What is the target? It is chorismate lyase from bacteria, the enzyme that splits chorismate into 4-hydroxybenzoate and pyruvate; the chain used here may be one domain of it.

Target sequence: MSFLGMSEQRVPRAWLVAPGSLTKRLRRVCPGLLRVEVLAEGWVRADSVVARVLGVPCGVWVWRREVVLRCDAQPYVHAVSFAGRAGVLRLGLQRLGRRPLGEVLFRRGSRCEKKGVLRRFGAHLPGEPWRRWSVFQAHEHRVLLYEDFLAALPLRRA

Where does the binder sit? It covers a site with two faces. One is an exposed strand, Leu118 to Gly122, flanked by loops carrying Lys114, Lys115, Leu125 and Pro126. The other is a helix with Arg13, Leu16 and Val17, close to Val11 and Pro19. Trp130 lies nearby. The site is rich in positive charge, with greasy patches between.

What is the binder? It is a minibinder of 63 residues. Its third strand lies along the target's strand, and its first helix lies over the target's helix.

Starting design: MILARFEIVVNGKTFIATIFEENGRIEFIVRLENPDEYVDDETERIAAEIAFDLYDEFVRRLQ

This is the structural model for those sequences.
Amino acid sequence: MSFLGMSEQRVPRAWLVAPGSLTKRLRRVCPGLLRVEVLAEGWVRADSVVARVLGVPCGVWVWRREVVLRCDAQPYVHAVSFAGRAGVLRLGLQRLGRRPLGEVLFRRGSRCEKKGVLRRFGAHLPGEPWRRWSVFQAHEHRVLLYEDFLAALPLRRA
Amino acid sequence: MILARFEIVVNGKTFIATIFEENGRIEFIVRLENPDEYVDDETERIAAEIAFDLYDEFVRRLQ
Repeated sequence: MSFLGMSEQRVPRAWLVAPGSLTKRLRRVCPGLLRVEVLAEGWVRADSVVARVLGVPCGVWVWRREVVLRCDAQPYVHAVSFAGRAGVLRLGLQRLGRRPLGEVLFRRGSRCEKKGVLRRFGAHLPGEPWRRWSVFQAHEHRVLLYEDFLAALPLRRA
Repeated sequence: MILARFEIVVNGKTFIATIFEENGRIEFIVRLENPDEYVDDETERIAAEIAFDLYDEFVRRLQ
């Protein structure tokens, strides 16, 4: 008897557990050109989950950035990030453009400390891709990142 | 609803892996027991790998 809705999907395990820059790893598996497509970017009100993670009051304005990392025409990863105002200014997130967030978080002179990092793995909804939730801390500012690993992404690394 | 909980120790750091059911999905969380502790990338990766092994085994036994 199979458990309904569970384990029927391919799990992108190698991607879910990989440390460091996701973009760098994606470039290694993309036979073409990996590009960042910005779908939406702007201030939104933090819901209770985002607020708790970022250490800000619920309902305050936070910066939300939604992108797709694509290898040519193939979408590999859909990502959403959240940061509080001070962190946005400190890290220059409003001026990020098409640069991957990892270039800011892991660039030289920037300290990204994973203190109390919570990782949650699972499909967002039945039939949806696996999602990784990560919290990064740069100086005293936190960044919450959701990453959905899409069907076109190679699940095994060379 | 919590289905299983495991303690994972890697390089002297304790992680809690929790398998739970929410909205018809089986998910899992891996977190540090002490959220204020520093954890390097490799230690976190190893803990996540162990948690995945536990999750995979748990799911396999349900089938």

Is any of this measured? No: the structures and the outcomes are all computed, no binder described here has been made or tested, and every effect on binding is a prediction.

What do Glu27 to Gln and Ile29 to Glu, both on the binder's third strand, do to the strength of the complex?

They strengthen it, by a plain margin in the prediction, and both are carried forward. Gln27 gives up Glu27's salt bridge with the target's Arg120 but still packs on Gly122. Glu29 takes up a salt bridge with Arg120 and also reaches Leu118, where Ile29 only packed on Arg120. A negative charge probably suits this arginine better than a greasy side chain does, though the two changes are not separated.

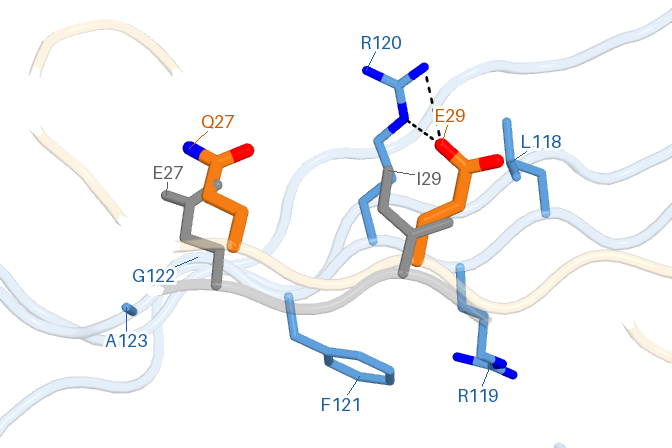
Close-up of Ile29 to Glu and Glu27 to Gln, with the old side chains gray, the new ones orange, and target residues including Leu118, Arg120 and Gly122 blue. In every panel, a dashed line is a polar contact in that particular model; only those that persist from model to model count as bonds in the text.

Tell me what the next step, Glu44 to Trp with Phe52 to Glu on the first helix, does to affinity for the target.

It lowers it, by a large predicted margin, so the best design so far stays. Before the step, Glu44 forms salt bridges with the target's Lys114 and Arg119, while Phe52 packs on Val11, Arg13 and Leu16. Afterward the model finds no trustworthy placement, so new contacts cannot be read. A likely reason is that Trp lacks the charge that the lysine and arginine favor, while Glu brings charge to a partly greasy patch.

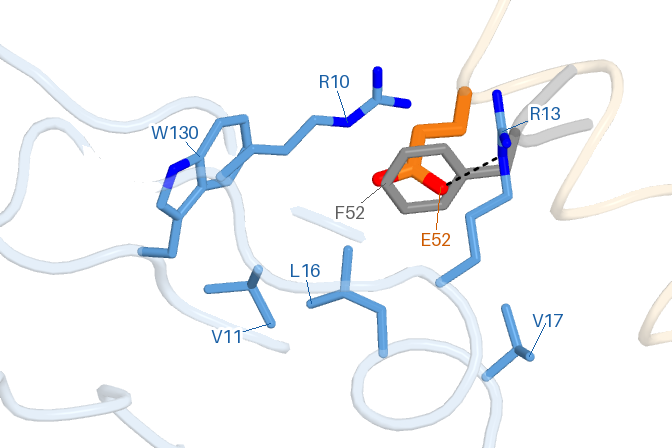
Close-up of Phe52 to Glu, near the target's Val11, Arg13 and Leu16.

Are Phe28 to Tyr, on the third strand, and Asp41 to Ser, on the first helix, expected to increase the affinity of the binder for the target?

No; a large decrease is expected, and neither is kept. Phe28 packs on the target's Phe121 and shares a backbone hydrogen bond with it; Asp41 packs on Pro19 and pairs with Lys114. With both changed, the predicted pose is too uncertain to interpret. Losing Asp41's negative charge beside a lysine may contribute, but the pair leaves the blame undivided.

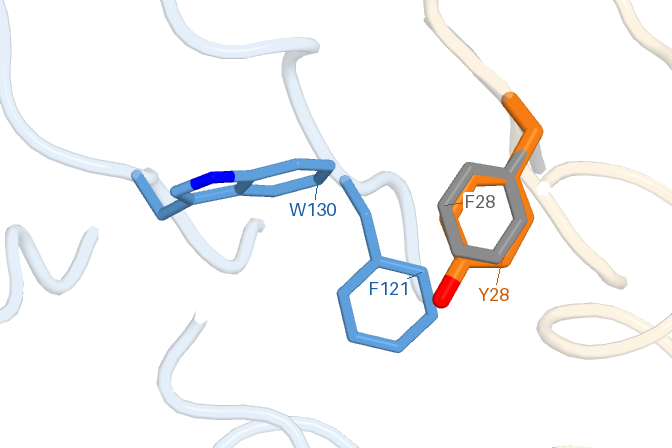
Close-up of Phe28 to Tyr, the variant laid onto the earlier design's pose, with the target's Phe121 and Trp130.

Predict the direction in which Leu32 to Met, on the third strand, and Ala48 to Asn, on the first helix, shift affinity for the target.

Upward; affinity likely rises, by a plain margin, and the pair joins the best design so far. Leu32 hardly meets the target's Val117, whereas Met32 forms a backbone hydrogen bond with it. Asn48 keeps Ala48's contact with Val17 and adds Phe121. Nearby, Tyr38 now packs on Glu113 and Lys115, and Val39 gains a backbone hydrogen bond with Lys114. Asn's larger side chain may help it reach further, but the gain belongs to the pair.

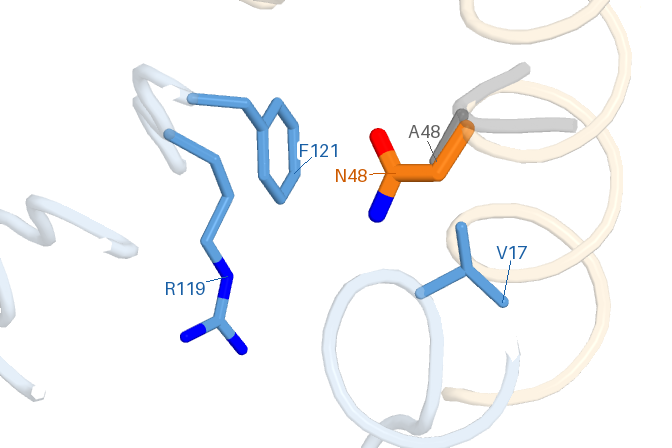
Close-up of Ala48 to Asn, with the target's Val17, Arg119 and Phe121.

What do Glu22 to Lys, on the second strand, and Gln63 to Trp, at the chain's end, do to the strength of the complex?

They weaken it, and the predicted loss is large; the best design so far is unchanged. Glu22 holds a salt bridge with the target's Arg120, and Lys22 puts a like charge there instead. Position 63 has no steady contact before or after. Contacts from Tyr38, Val39 and Asn48 also disappear. Repulsion between Lys22 and Arg120 is the likelier cause, though Trp63 is not ruled out.

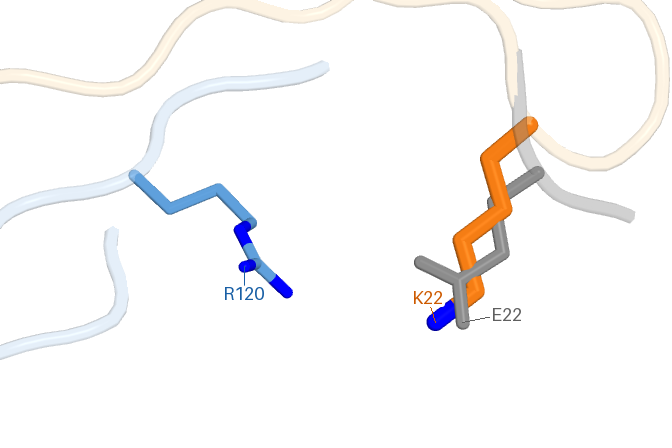
Close-up of Glu22 to Lys, beside the target's Arg120.

Tell me what Ala4 to Gly, on the first strand, and Arg25 to Val, at the start of the third, do to affinity for the target.

They raise it, plainly, in the prediction, and both are carried forward. Residue 4 has no steady contact either way. Arg25 packs on the target's Leu125 and pairs with Glu128; Val25 drops that salt bridge but packs on Leu125 and Pro126. Asn23 now meets Leu125, Gln27 bonds to the backbone of Ala123, and Phe28 reaches Trp130. A compact greasy side chain probably suits Leu125 and Pro126, although Gly4 could also contribute.

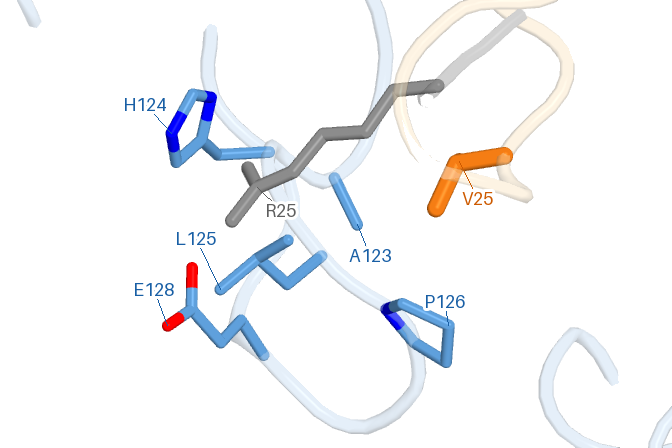
Close-up of Arg25 to Val, with the target's Leu125, Pro126 and Glu128.

Are Gln27 to Leu, on the third strand, and Asp36 to Glu, in the loop before the helix, expected to increase the affinity of the binder for the target?

No; a plain decrease is expected, and both are dropped. Leu27 still packs on the target's Gly122 but cannot replace Gln27's side-chain hydrogen bond to the backbone of Ala123. Asn23 also loses Leu125. Glu36, by contrast, gains a salt bridge with Lys115. The likely cost is the loss of polarity at 27, which the new salt bridge evidently does not repay.

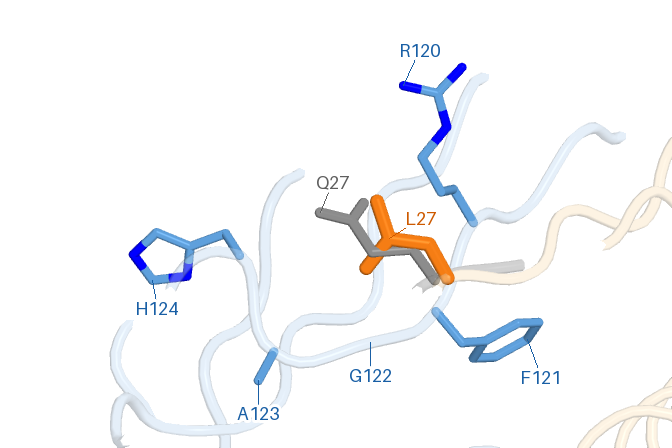
Close-up of Gln27 to Leu, near the target's Gly122 and Ala123.

Predict the direction in which Phe20 to Tyr, on the second strand, and Gln63 to Tyr, at the chain's end, shift affinity for the target.

Downward; affinity likely drops, and by a lot, so the best design so far stands. Yet the contacts look richer: Tyr20 still packs on the target's Arg120 and adds a hydrogen bond to it, while Tyr63 packs on Phe3 and Leu4, where Gln63 made only a marginal touch on Met6. These contacts do not explain the result.

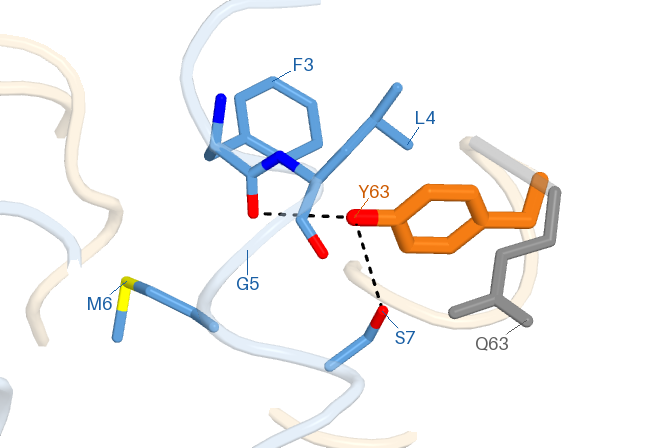
Close-up of Gln63 to Tyr, with the target's Phe3, Leu4 and Met6.

What do Phe20 to Met and Phe52 to Met, on the second strand and first helix, do to the strength of the complex?

They weaken it, with a large predicted loss, and are not kept. Met20 still packs on the target's Arg120. Met52 keeps Arg13 and Leu16 but loses Val11, Val17 and Trp130, all of which Phe52 touches. Asn48 also parts from Phe121, while Glu29 gains contact with Arg120. Losing Phe52's broad aromatic ring is a plausible cause, but the partner change clouds it.

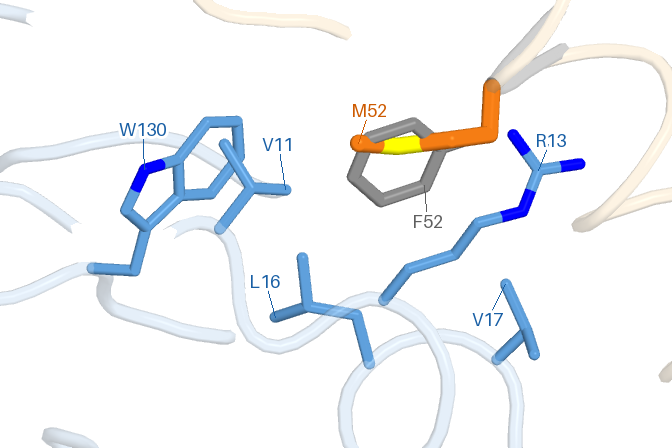
Close-up of Phe52 to Met, among the target's Val11, Arg13, Leu16, Val17 and Trp130.

Tell me what Phe20 to Glu, on the second strand, and Tyr38 to Gln, in the loop before the helix, do to affinity for the target.

They lower it, by a large margin in the prediction, and the best design so far remains. Glu20 gains a salt bridge with the target's Arg120 in place of Phe20's packing. Gln38 has a hydrogen bond to Glu113 but loses the packing on Glu113 and Lys115. Phe28 and Phe52 both lose Trp130. A new charge pair evidently cannot make up for the lost aromatic contacts, whichever change is responsible.

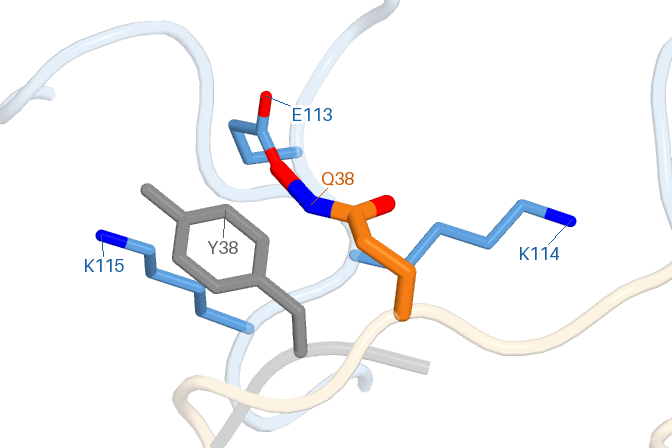
Close-up of Tyr38 to Gln, with the target's Glu113 and Lys115.

Are Asn23 to Asp, in the turn before the third strand, and Glu44 to Gln, on the first helix, expected to increase the affinity of the binder for the target?

No; a large decrease is expected, and neither is adopted. Asn23 packs on the target's Leu125, and Asp23 makes no steady contact. Glu44's salt bridges with Lys114 and Arg119 vanish, as Gln44 touches nothing steadily. Contacts from Met32, Tyr38 and Asn48 go too. Gln is close to Glu in size but uncharged, so the missing charge probably matters, alongside whatever Asp23 costs.

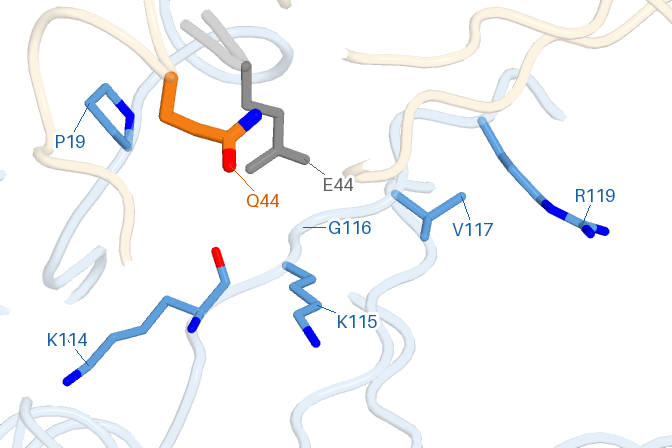
Close-up of Glu44 to Gln, near the target's Lys114 and Arg119.

Predict the direction in which Phe20 to Met, on the second strand, and Val30 to Arg, in the middle of the third, shift affinity for the target.

Downward; affinity likely drops sharply, and the best design so far is kept. Phe20 packs on the target's Arg120, and Val30 shares a backbone hydrogen bond with Arg119. With both changed, the model offers no dependable pose, so the new contacts are unknown. Adding a positive charge to a site already rich in it may be unfavorable, but Met20 shares the blame.

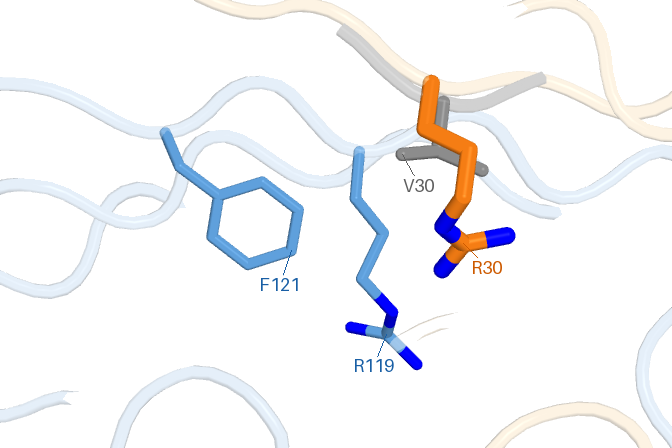
Close-up of Val30 to Arg, the variant laid onto the earlier design's pose, with the target's Arg119 and Phe121.

What do Arg31 to Tyr, on the third strand, and Tyr38 to Asn, in the loop before the helix, do to the strength of the complex?

They weaken it, plainly though not drastically, in the prediction, so both are set aside. Tyr31 packs on the target's Leu118 just as Arg31 does. Asn38 keeps Lys115 but loses Glu113, and Met32 loses its backbone hydrogen bond with Val117. Glu29 does gain contact with Arg120. Asn's smaller, non-aromatic side chain probably covers less of the loop than Tyr38, though Tyr31 is not cleared.

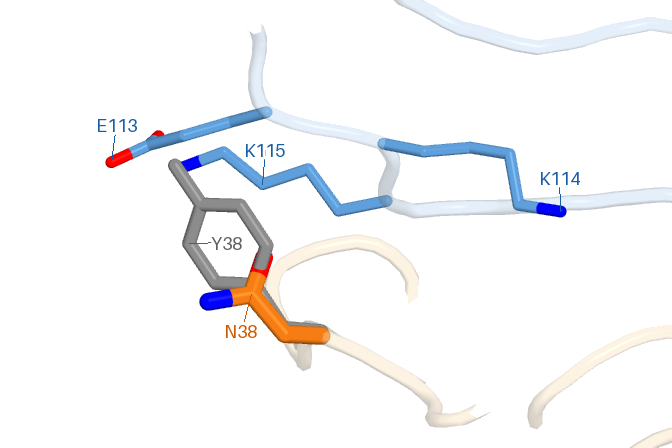
Close-up of Tyr38 to Asn, with the target's Glu113 and Lys115.

Tell me what Phe20 to Trp, on the second strand, and Asn23 to Leu, in the turn after it, do to affinity for the target.

They lower it, with a large predicted drop, and the best design so far holds. Trp20 loses the steady packing that Phe20 has on the target's Arg120, and Leu23 only grazes Leu125, where Asn23 packs. Trp is bulkier than Phe and may not fit the same space. Greasiness alone evidently does not secure the contact with Leu125.

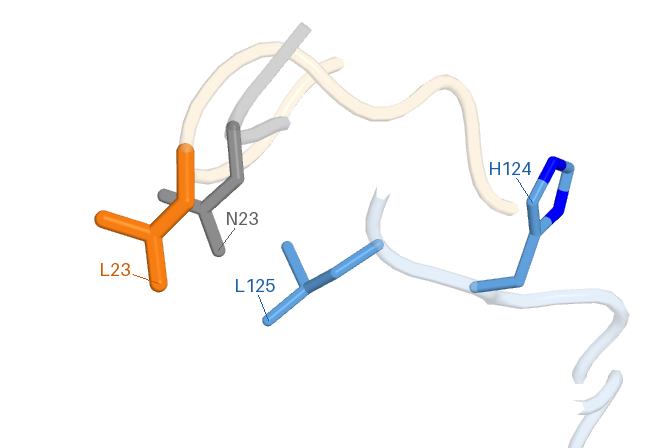
Close-up of Asn23 to Leu, with the target's His124 and Leu125.

Are Met32 to Leu, on the third strand, and Arg45 to Lys, on the first helix, expected to increase the affinity of the binder for the target?

No; a large decrease is expected, and the pair is rejected. Met32 packs on the target's Gly116 and Val117 and has a backbone hydrogen bond with Val117; Leu32 holds none of this steadily. Lys45 still packs on Pro19, as Arg45 does. Tyr38 loses Lys115, and Glu49 loses its salt bridge with Arg13. Met's longer, more flexible side chain may suit position 32 better, but Lys45 could also play a part.

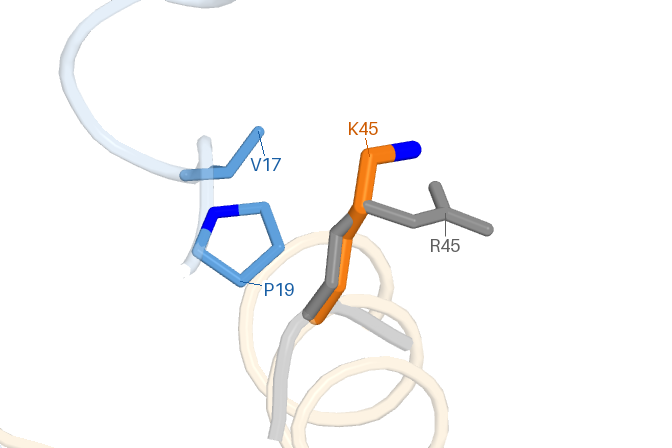
Close-up of Arg45 to Lys, near the target's Val17 and Pro19.

Predict the direction in which Asn23 to Asp, in the turn, and Val30 to Ile, on the third strand, shift affinity for the target.

Downward; affinity likely falls by a large margin, leaving the best design so far in place. Asp23 again loses the target's Leu125. Ile30 keeps Val30's backbone hydrogen bond with Arg119. Asn48 exchanges its packing on Phe121 for a hydrogen bond to the backbone of Val17. Asp's charge is a poor match for a greasy leucine, which may explain part of the drop, but Ile30's extra bulk is not excluded.

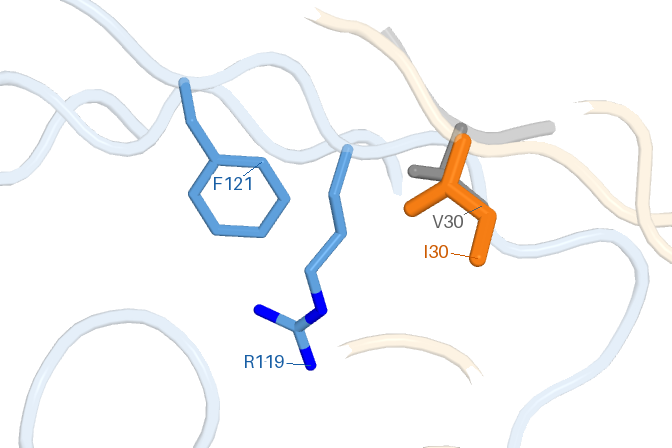
Close-up of Val30 to Ile, with the target's Arg119 and Phe121.

What do Val25 to Arg, on the third strand, and Glu49 to Asp, on the first helix, do to the strength of the complex?

They weaken it, by a large margin in the prediction, and neither is kept. Arg25 holds on to the target's Leu125 and Pro126 and adds His124, including a hydrogen bond to its backbone. Asp49 retains its bonds with Arg13 but, being shorter, probably cannot keep Glu49's packing on Val17. Asn23, Gln27 and Phe28 lose Leu125, Ala123 and Trp130, the very contacts that appeared when Val25 came in with Gly4.

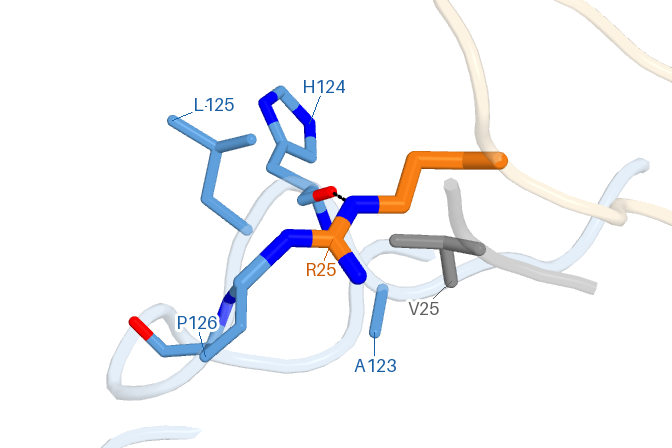
Close-up of Val25 to Arg, with the target's His124, Leu125 and Pro126.

Tell me what Met32 to Leu, on the third strand, and Asn48 to Ala, on the first helix, do to affinity for the target.

They lower it, with a large drop predicted, so the best design so far survives. This restores the starting residues at both positions. Leu32 keeps the backbone hydrogen bond with the target's Val117 but loses the packing there and on Gly116; Ala48 keeps Val17 but loses Phe121. The same contacts of Asn23, Gln27 and Phe28 vanish again, this time with Val25 untouched. Smaller contact at 32 and 48 is a reasonable explanation, for the pair together.

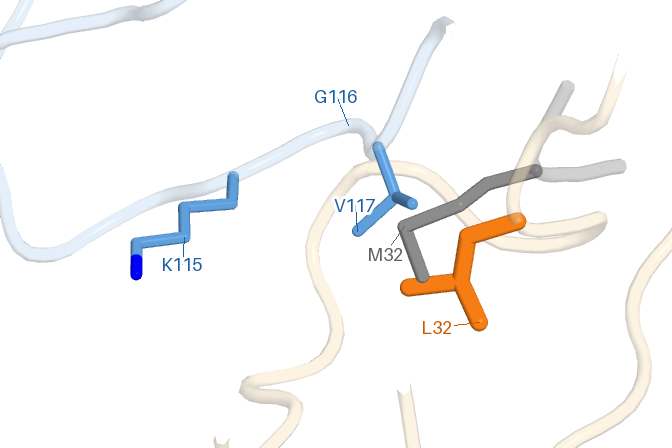
Close-up of Met32 to Leu, with the target's Gly116 and Val117.

Are Gly24 to Ala and Val25 to Pro, where the turn meets the third strand, expected to increase the affinity of the binder for the target?

No; a plain decrease is expected, and both are discarded. Ala24 makes only a marginal touch, as Gly24 does. Pro25 packs on the target's Ala123, His124 and Leu125 but loses Pro126, and Asn23 loses Leu125. Proline is rigid and often fits poorly in a strand, which may disturb the turn, though Ala24 could add to the effect.

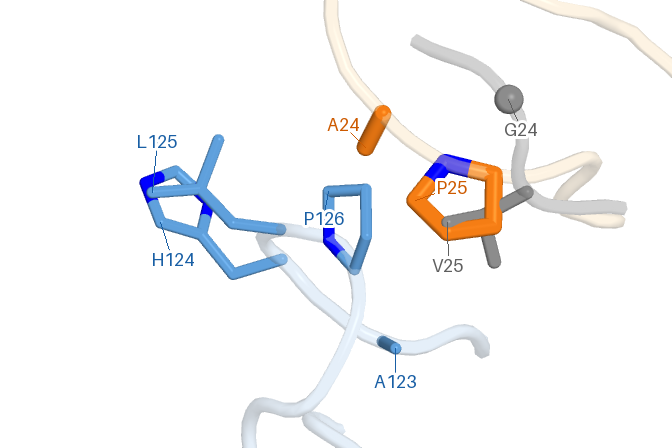
Close-up of Val25 to Pro and Gly24 to Ala, with the target's Ala123, His124, Leu125 and Pro126.

Which design ends up best? It is the one formed when Ala4 to Gly and Arg25 to Val join the earlier gains, Glu27 to Gln, Ile29 to Glu, Leu32 to Met and Ala48 to Asn. It is predicted to bind far more strongly than the starting design, and its modelled interface is confident.

Final design: MILGRFEIVVNGKTFIATIFEENGVIQFEVRMENPDEYVDDETERIANEIAFDLYDEFVRRLQ

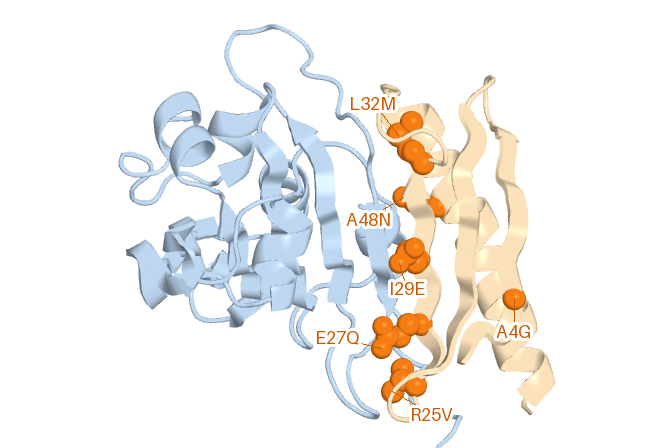
The whole final complex, target pale blue and binder pale orange, with the side chains that differ from the start shown as orange spheres.

What does this target want from a binder? The predictions favor a third strand that keeps its backbone hydrogen bonds along Val117 to Phe121, with compact Val25 against Leu125 and Pro126, polar Gln27 near Ala123, aromatic Phe28 by Phe121 and Trp130, and Met32 over Gly116 and Val117. They favor negative charge facing the target's basic residues: Glu22 toward Arg120, Asp41 and Glu44 toward Lys114, and Glu49 toward Arg13. Asp53 and Asp56 also pair with Arg13, but no change tests them. Glu29 enters with a gain, yet in the final model it packs on Leu118 without a steady salt bridge.

Aromatic side chains look valuable at 20, 38 and 52, and Asn at 23 and 48. Phe20 seems particularly hard to replace: Tyr, Met, Glu and Trp all arrive with large predicted losses, even where contact with Arg120 survives.

What is best avoided? Positive charge at 22, loss of charge at 44, and a charged or smaller side chain in place of Phe52. Because every step pairs two changes, these remain leanings rather than proven rules, and a new contact by itself does not promise a better binder.